The target was a gamma-glutamylcyclotransferase AIG2-like domain-containing protein from the Parcubacteria group.

Target sequence: MSYFAYGSNMDVEQLKERFKKISDTKFLVVGVALLPKYSLKFNKKSKDGSGKANIVYDQKSEVEGIIFEMTDEQLKVLDDEEVGYHRENIAVNLQKQSTQVITYIADINNLCDGLFPTEKYLGRIKKGARDFKLSRSYQEKLNSFKTR

Starting minibinder: MTVLERILRLVEEALAGLDADLEVYADDDGSEITIRFGDIEIYITEDDGMVYAFVRDDDEDEERFLAAAWYDEDDEDDEDLEFLARRIKAYLDQ

Every structure here was computed, and every verdict on binding came from a prediction rather than a measurement.

## Mutant 1: F65A

According to the prediction, F65A made the binder worse at holding the target. Phe65, on the binder's fifth strand, had rested against the target's Val29, Gly31, Val32 and Phe132. Alanine still touched Phe132 and made a backbone hydrogen bond with Val32, but the binder shifted. In this setting, the new bond apparently could not repay the lost hydrophobic contact. The starting design remained our reference.

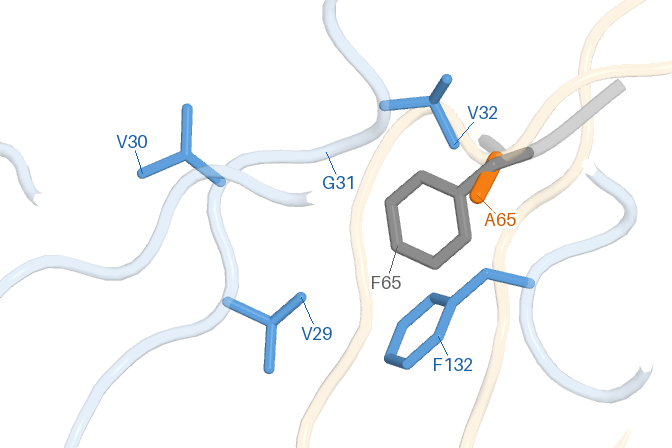
F65A near target Val29, Gly31, Val32 and Phe132, with the old side chain gray, the new one orange and the target's residues blue. Here and below, any dashes link polar atoms that lie close in one sampled model; the text counts only contacts that most of the models share.

## Mutant 2: F54D

Predicted affinity after F54D turned out far lower. Phe54, on the fourth strand, had lain against the target's Phe132 and Lys133. The mutant could not be placed reliably, so we can only infer the cause: aspartate removed a ring and probably put negative charge near the target's Asp131.

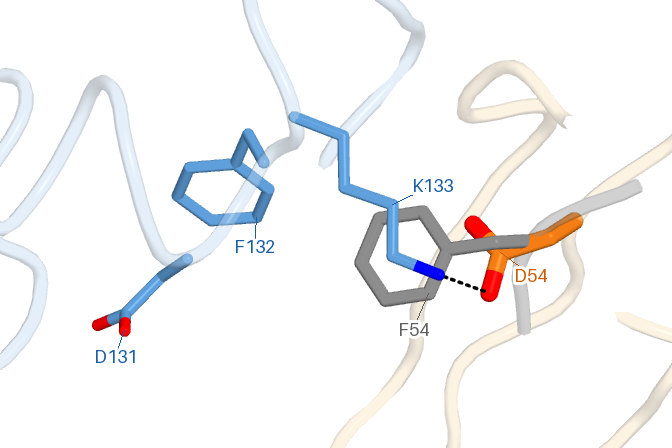
F54D beside target Asp131, Phe132 and Lys133.

## Mutant 3: F65L

The binder bearing F65L was predicted to stick about as well as the reference. Leucine let go of the target's Val29 but kept Gly31, Val32 and Phe132, while the binder's Ala68 gained a backbone hydrogen bond with Val29. So position 65 did not seem to need an aromatic ring. With no gain, we kept the reference.

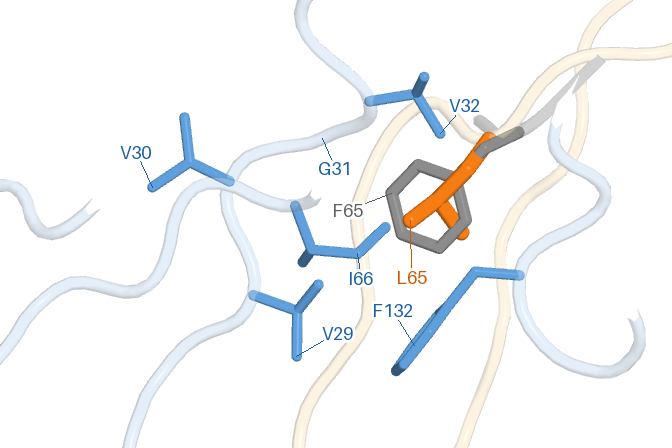
F65L among target Val29, Gly31, Val32 and Phe132.

## Mutant 4: Y52N, F54N, E62P, D80E

These swaps together undermined the modelled interaction, and the binder shifted. On the fourth strand, small polar asparagines gave up the aromatic contacts with the target's Asp131 and Phe132. Pro62 lost the salt bridge to target Arg136, while Glu80, on the second helix, kept one to Lys26. I would suspect the missing rings, though this mutant could not separate the causes.

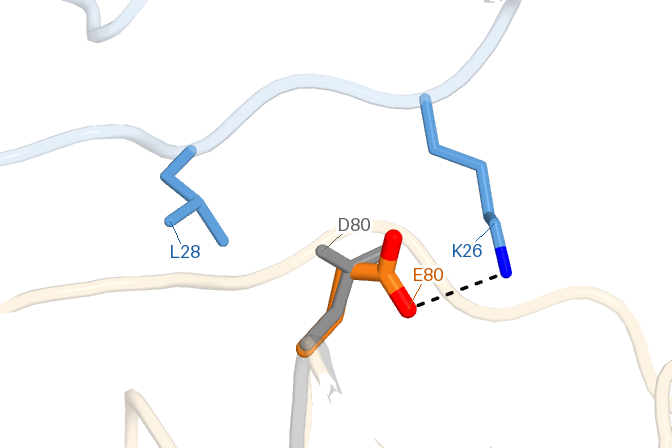
D80E near target Lys26 and Leu28, with the old binder laid onto the new pose.

## Mutant 5: D48S

With D48S, binding was likely to be better. Asp48, in a binder loop, had formed a salt bridge with the target's Lys127, but it also sat against the negative Glu13. Serine gave up the bridge and hydrogen-bonded to Glu13 instead. Turning a repulsion into a hydrogen bond was evidently worth that price, and this mutant became the reference.

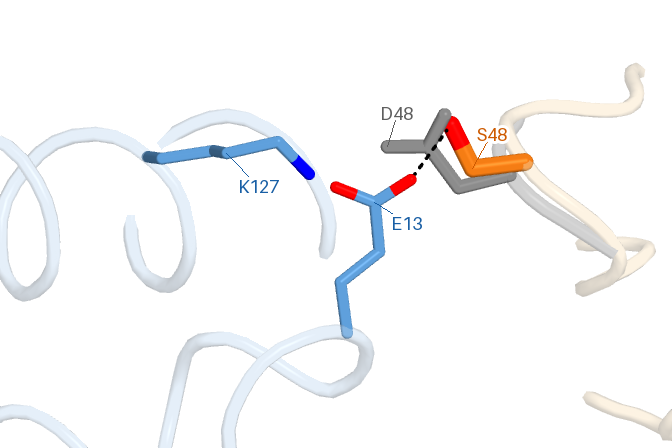
D48S with target Glu13 and Lys127.

## Mutant 6: A68R

The prediction for A68R was a steep drop in affinity. Ala68, on the fifth strand, had sat against the target's Val29, and with arginine no dependable binding arrangement emerged. A long, charged side chain probably could not fit against that hydrophobic surface.

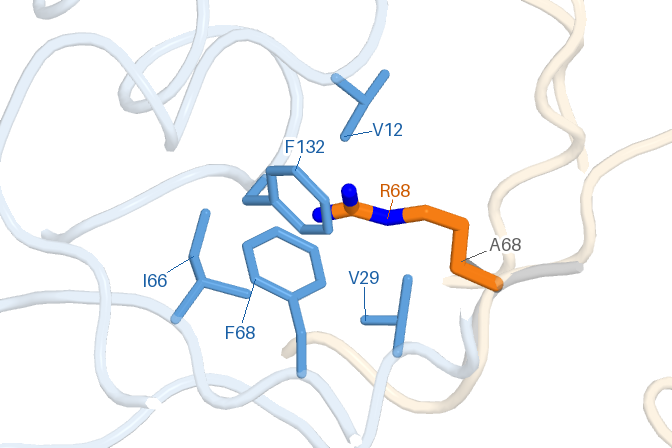
A68R near target Val12, Val29, Ile66, Phe68 and Phe132, with the mutant laid onto the earlier design's pose.

## Mutant 7: M50L, F54E, D75E, F83Y

According to the prediction, this set made the binder far worse at holding the target, and its position became uncertain. Met50 had touched the target's Val12 and Val29, Phe83 had touched Leu28, and Asp75 had no lasting partner. Phe54, next to target Phe132, again became an acid. That echoed F54D, although the other swaps may have contributed.

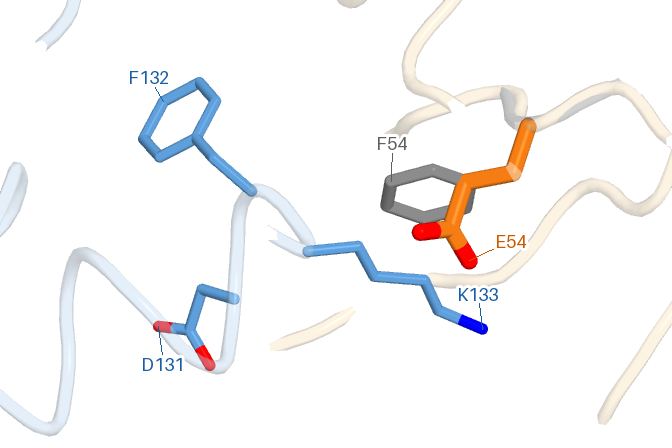
F54E near target Asp131, Phe132 and Lys133, with the mutant laid onto the earlier design's pose.

## Mutant 8: E62R, E63D, A68V, D75L

Computed affinity after these swaps was essentially unchanged. On the fifth strand, Arg62 traded the salt bridge with target Arg136 for one with target Glu64, and the shorter Asp63 only grazed Lys133. Val68 still met the target's Val29, and Leu75 found no partner. Gains and losses may have cancelled, and the reference stayed.

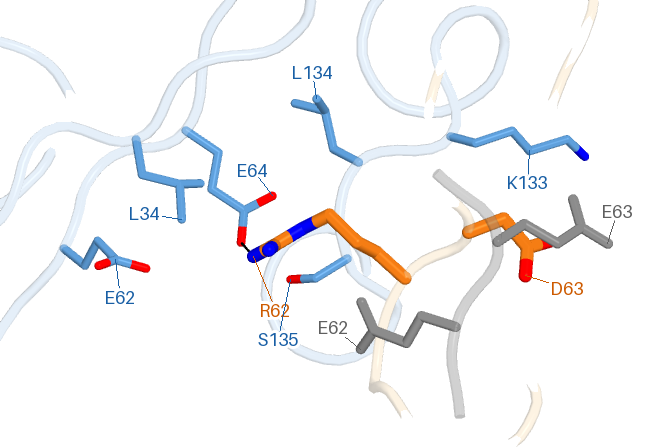
E62R and E63D near target Leu34, Glu64, Lys133 and Ser135, with the old binder laid onto the new pose.

## Mutant 9: F54Y

The F54Y binder was expected to stick about as well as the reference. Tyrosine kept the ring against the target's Lys133 and added a hydrogen bond to the backbone of Asp131, but lost contact with Phe132. It looked like an even trade, and we did not carry it forward.

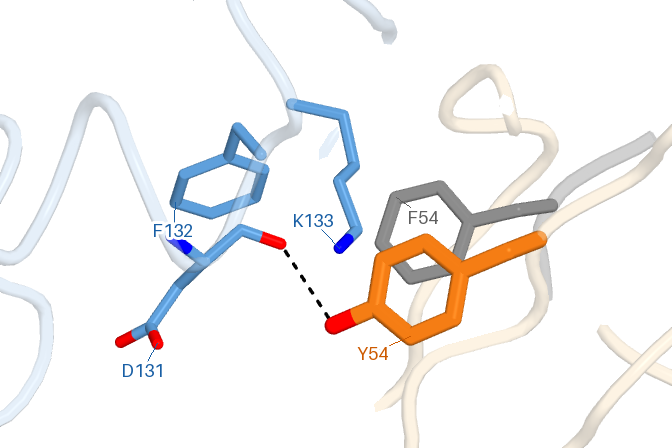
F54Y beside target Asp131, Phe132 and Lys133.

## Mutant 10: E62P

E62P left the modelled interaction undisturbed, and the reference stood. Glu62 had formed a salt bridge with the target's Arg136, whereas proline made no lasting contact. That bridge was apparently dispensable, as charge pairs exposed to water often are. This also pointed away from E62P as the cause of mutant 4's decline.

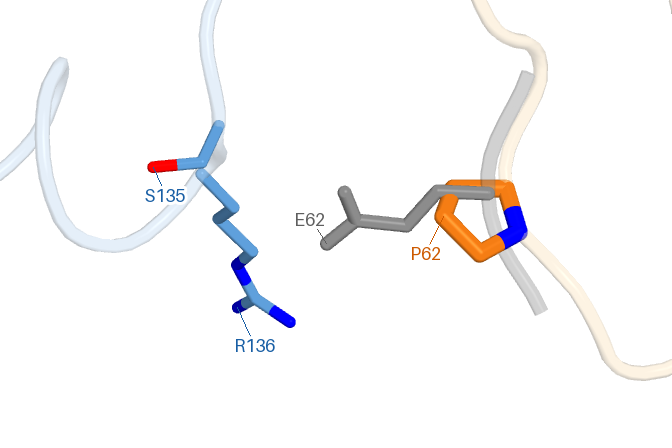
E62P near target Ser135 and Arg136.

## Mutant 11: E63M, W70P, E82K

With these swaps, binding was likely to be poorer. Trp70, on the fifth strand, had covered the target's Val12, Lys16, Lys26 and Phe27 and hydrogen-bonded to the Phe27 backbone. Proline only brushed Phe27. Met63 touched target Lys133 without the former salt bridge, and position 82 had no steady partner before or after. Either loss could have mattered.

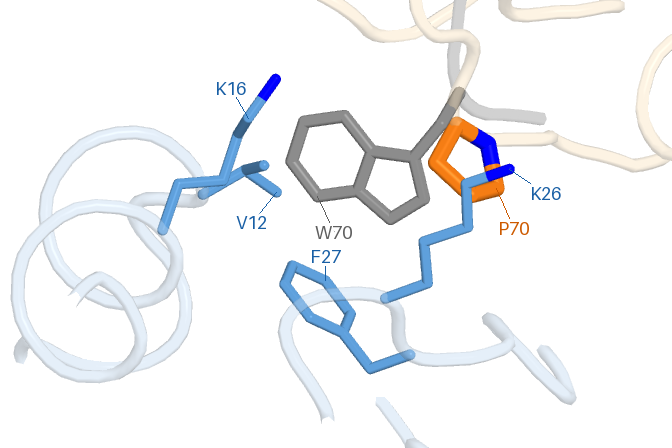
W70P near target Val12, Lys16, Lys26 and Phe27.

## Mutant 12: D47R, F54Y, A68G, D80A

This combination raised the predicted affinity and became the reference. Asp47, on the third strand, had paired with the target's Lys127 but sat near the like-charged Asp131. Arginine turned that repulsion into a salt bridge. Tyr54 again bonded to the Asp131 backbone, and the binder's Gly68 and Trp70 paired backbone to backbone with target Val29 and Phe27, as strands do in a sheet. Ala80 lost its bridge to target Lys26, but the binder's Asp77 supplied one. F54Y alone had been neutral, and no single swap could take the credit.

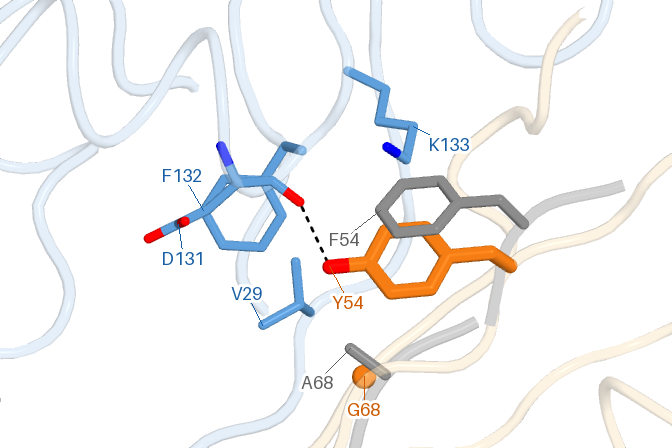
F54Y and A68G with target Val29, Asp131, Phe132 and Lys133.

## Mutant 13: M50L, E62W, W70L, Y71D

According to the prediction, these swaps made the binder worse at holding the target. Leu50 kept the target's Val12 but exchanged Phe27 and Val29 for Phe132. Leu70 retained the backbone bond to Phe27 while losing Lys26, which position 71 still only skimmed. Trp62 leaned on target Arg136 without a salt bridge. Poorer coverage around Phe27 and Val29 was one possible cause among several.

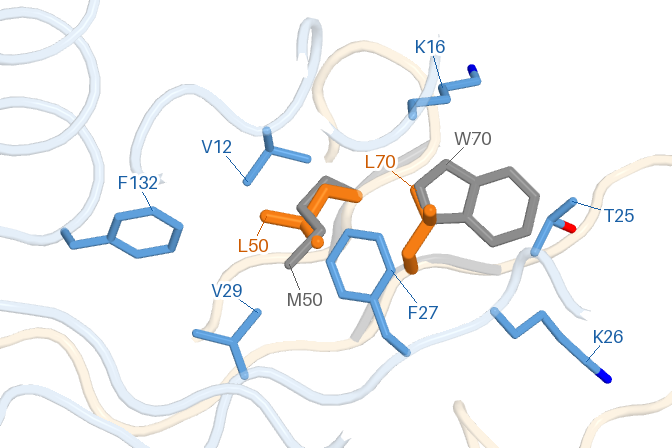
W70L and M50L near target Val12, Lys16, Lys26, Phe27, Val29 and Phe132.

## Mutant 14: E63D, G68Q, A69L, D75L

Modelled affinity after this set turned out lower. Gln68 touched the target's Val29 but lost glycine's backbone bond, and Leu69 lost alanine's light contacts nearby. The binder shifted, and Trp70's backbone bond to target Phe27 went too. Larger side chains may have pried the strands apart, but Asp63 and Leu75 also gave up salt bridges, to target Lys133 and Lys26 respectively.

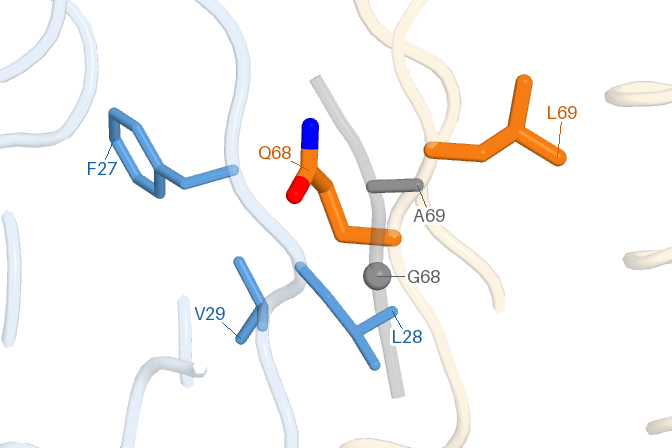
G68Q and A69L beside target Phe27, Leu28 and Val29.

## Mutant 15: A67G

The binder bearing A67G was predicted to stick less well than the reference. Ala67, on the fifth strand, had only brushed the target's Val29 and Val30. Yet with glycine, the binder's Gly68, Trp70 and Arg87 lost their hydrogen bonds to the target backbone. Perhaps glycine's flexibility loosened the strand that had held them in register.

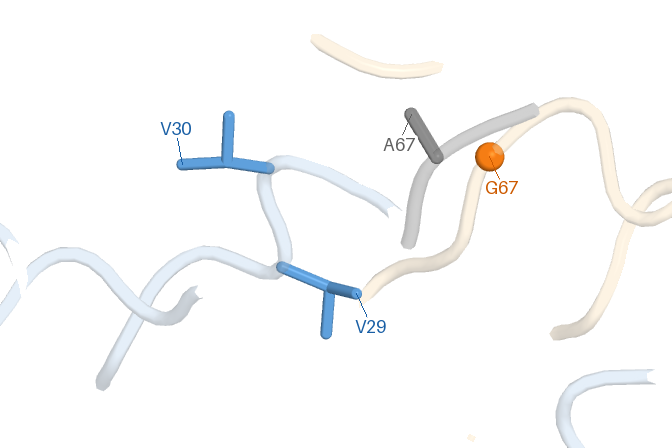
A67G next to target Val29 and Val30.

## Mutant 16: A67W

A67W badly undermined the computed interaction. Tryptophan did make more contact than alanine, resting on the target's Val30 and hydrogen-bonding to its backbone. But the binder's Arg87 lost its own bond to Val30, Phe65 left target Val32, and Ser48 lost its bond to Glu13. Together with A67G, this suggested a site suited to a small side chain, with little tolerance for either bulk or flexibility.

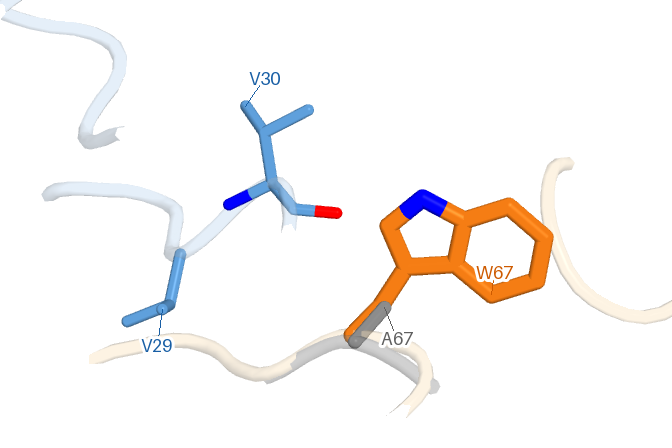
A67W next to target Val29 and Val30.

## Mutant 17: W70P

With W70P alone, binding was likely to be better, and this mutant became the reference. Proline nestled against the target's Lys26, Phe27 and Leu28, giving up tryptophan's contact with Lys16 and the backbone bond to Phe27. The binder's Arg47 also lost its salt bridge, so the contacts did not readily explain the gain. In mutant 11, proline had hardly reached this surface, but both the accompanying swaps and the reference were different then.

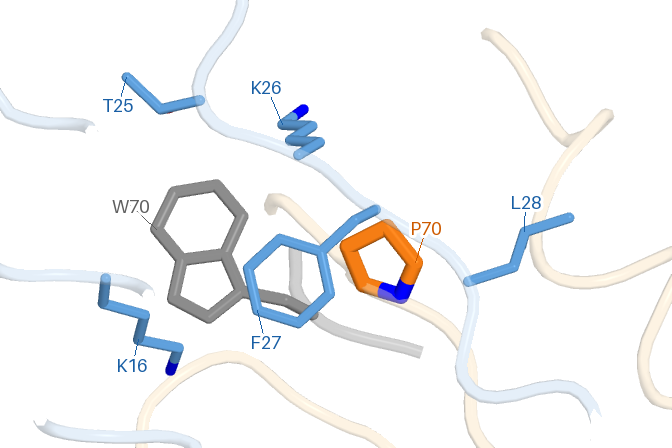
W70P with target Lys16, Lys26, Phe27 and Leu28.

## Mutant 18: G49F, F65A, L66V

Predicted affinity went up with these swaps, and we kept them. Gly49, in a binder loop, had hardly reached the target's Lys16. Phenylalanine spread across Val12, Glu13, Lys16 and Phe27, much of the patch that Trp70 had once covered. Ala65 gave up the ring's wider contacts but formed backbone hydrogen bonds with target Val32 and Phe132, while Val66, like leucine, made only glancing contact. Arg47 regained its bridge to target Asp131. F65A alone had hurt the starting design, so either it suited this new setting or its companions outweighed the cost.

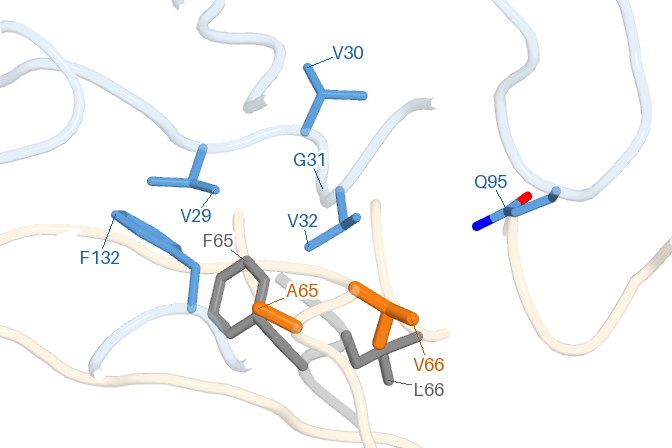
F65A and L66V near target Val29, Val30, Gly31, Val32, Gln95 and Phe132.

## The resulting design

Mutant 18 was the best overall, with a confidently modelled interface and a predicted affinity far above the start. It carried D47R, D48S, G49F, F54Y, F65A, L66V, A68G, W70P and D80A.

Final sequence: MTVLERILRLVEEALAGLDADLEVYADDDGSEITIRFGDIEIYITERSFMVYAYVRDDDEDEERAVAGAPYDEDDEDDEALEFLARRIKAYLDQ

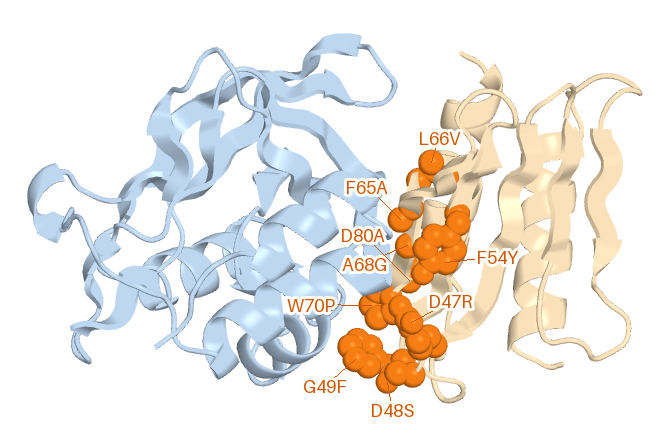
The whole final complex, with the target pale blue, the binder pale orange and the side chains that differ from the start as orange spheres.

So what did this target want? The predictions favored a binder strand lying close along the target's Val29 to Val32, with backbone hydrogen bonds from binder positions 65 and 68. That strand did best with alanine at 67 and something small at 68. Position 65 accepted phenylalanine or leucine, while alanine there and proline at 70 appeared in improved designs only in the later setting.

Around the strand, they favored hydrophobic cover: the binder's Phe49 and Met50 over target Val12 and Phe27, and aromatic rings at 52 and 54 against target Phe132 and Lys133. Near the target's acids, they favored serine at 48 facing Glu13 and, as part of a group of swaps, arginine at 47 facing Asp131. The salt bridge from position 62 was optional.

What the predictions disfavored was negative charge beside the target's Glu13 or Asp131, an acid replacing the ring at 54, glycine or tryptophan at 67, and a long polar side chain at 68.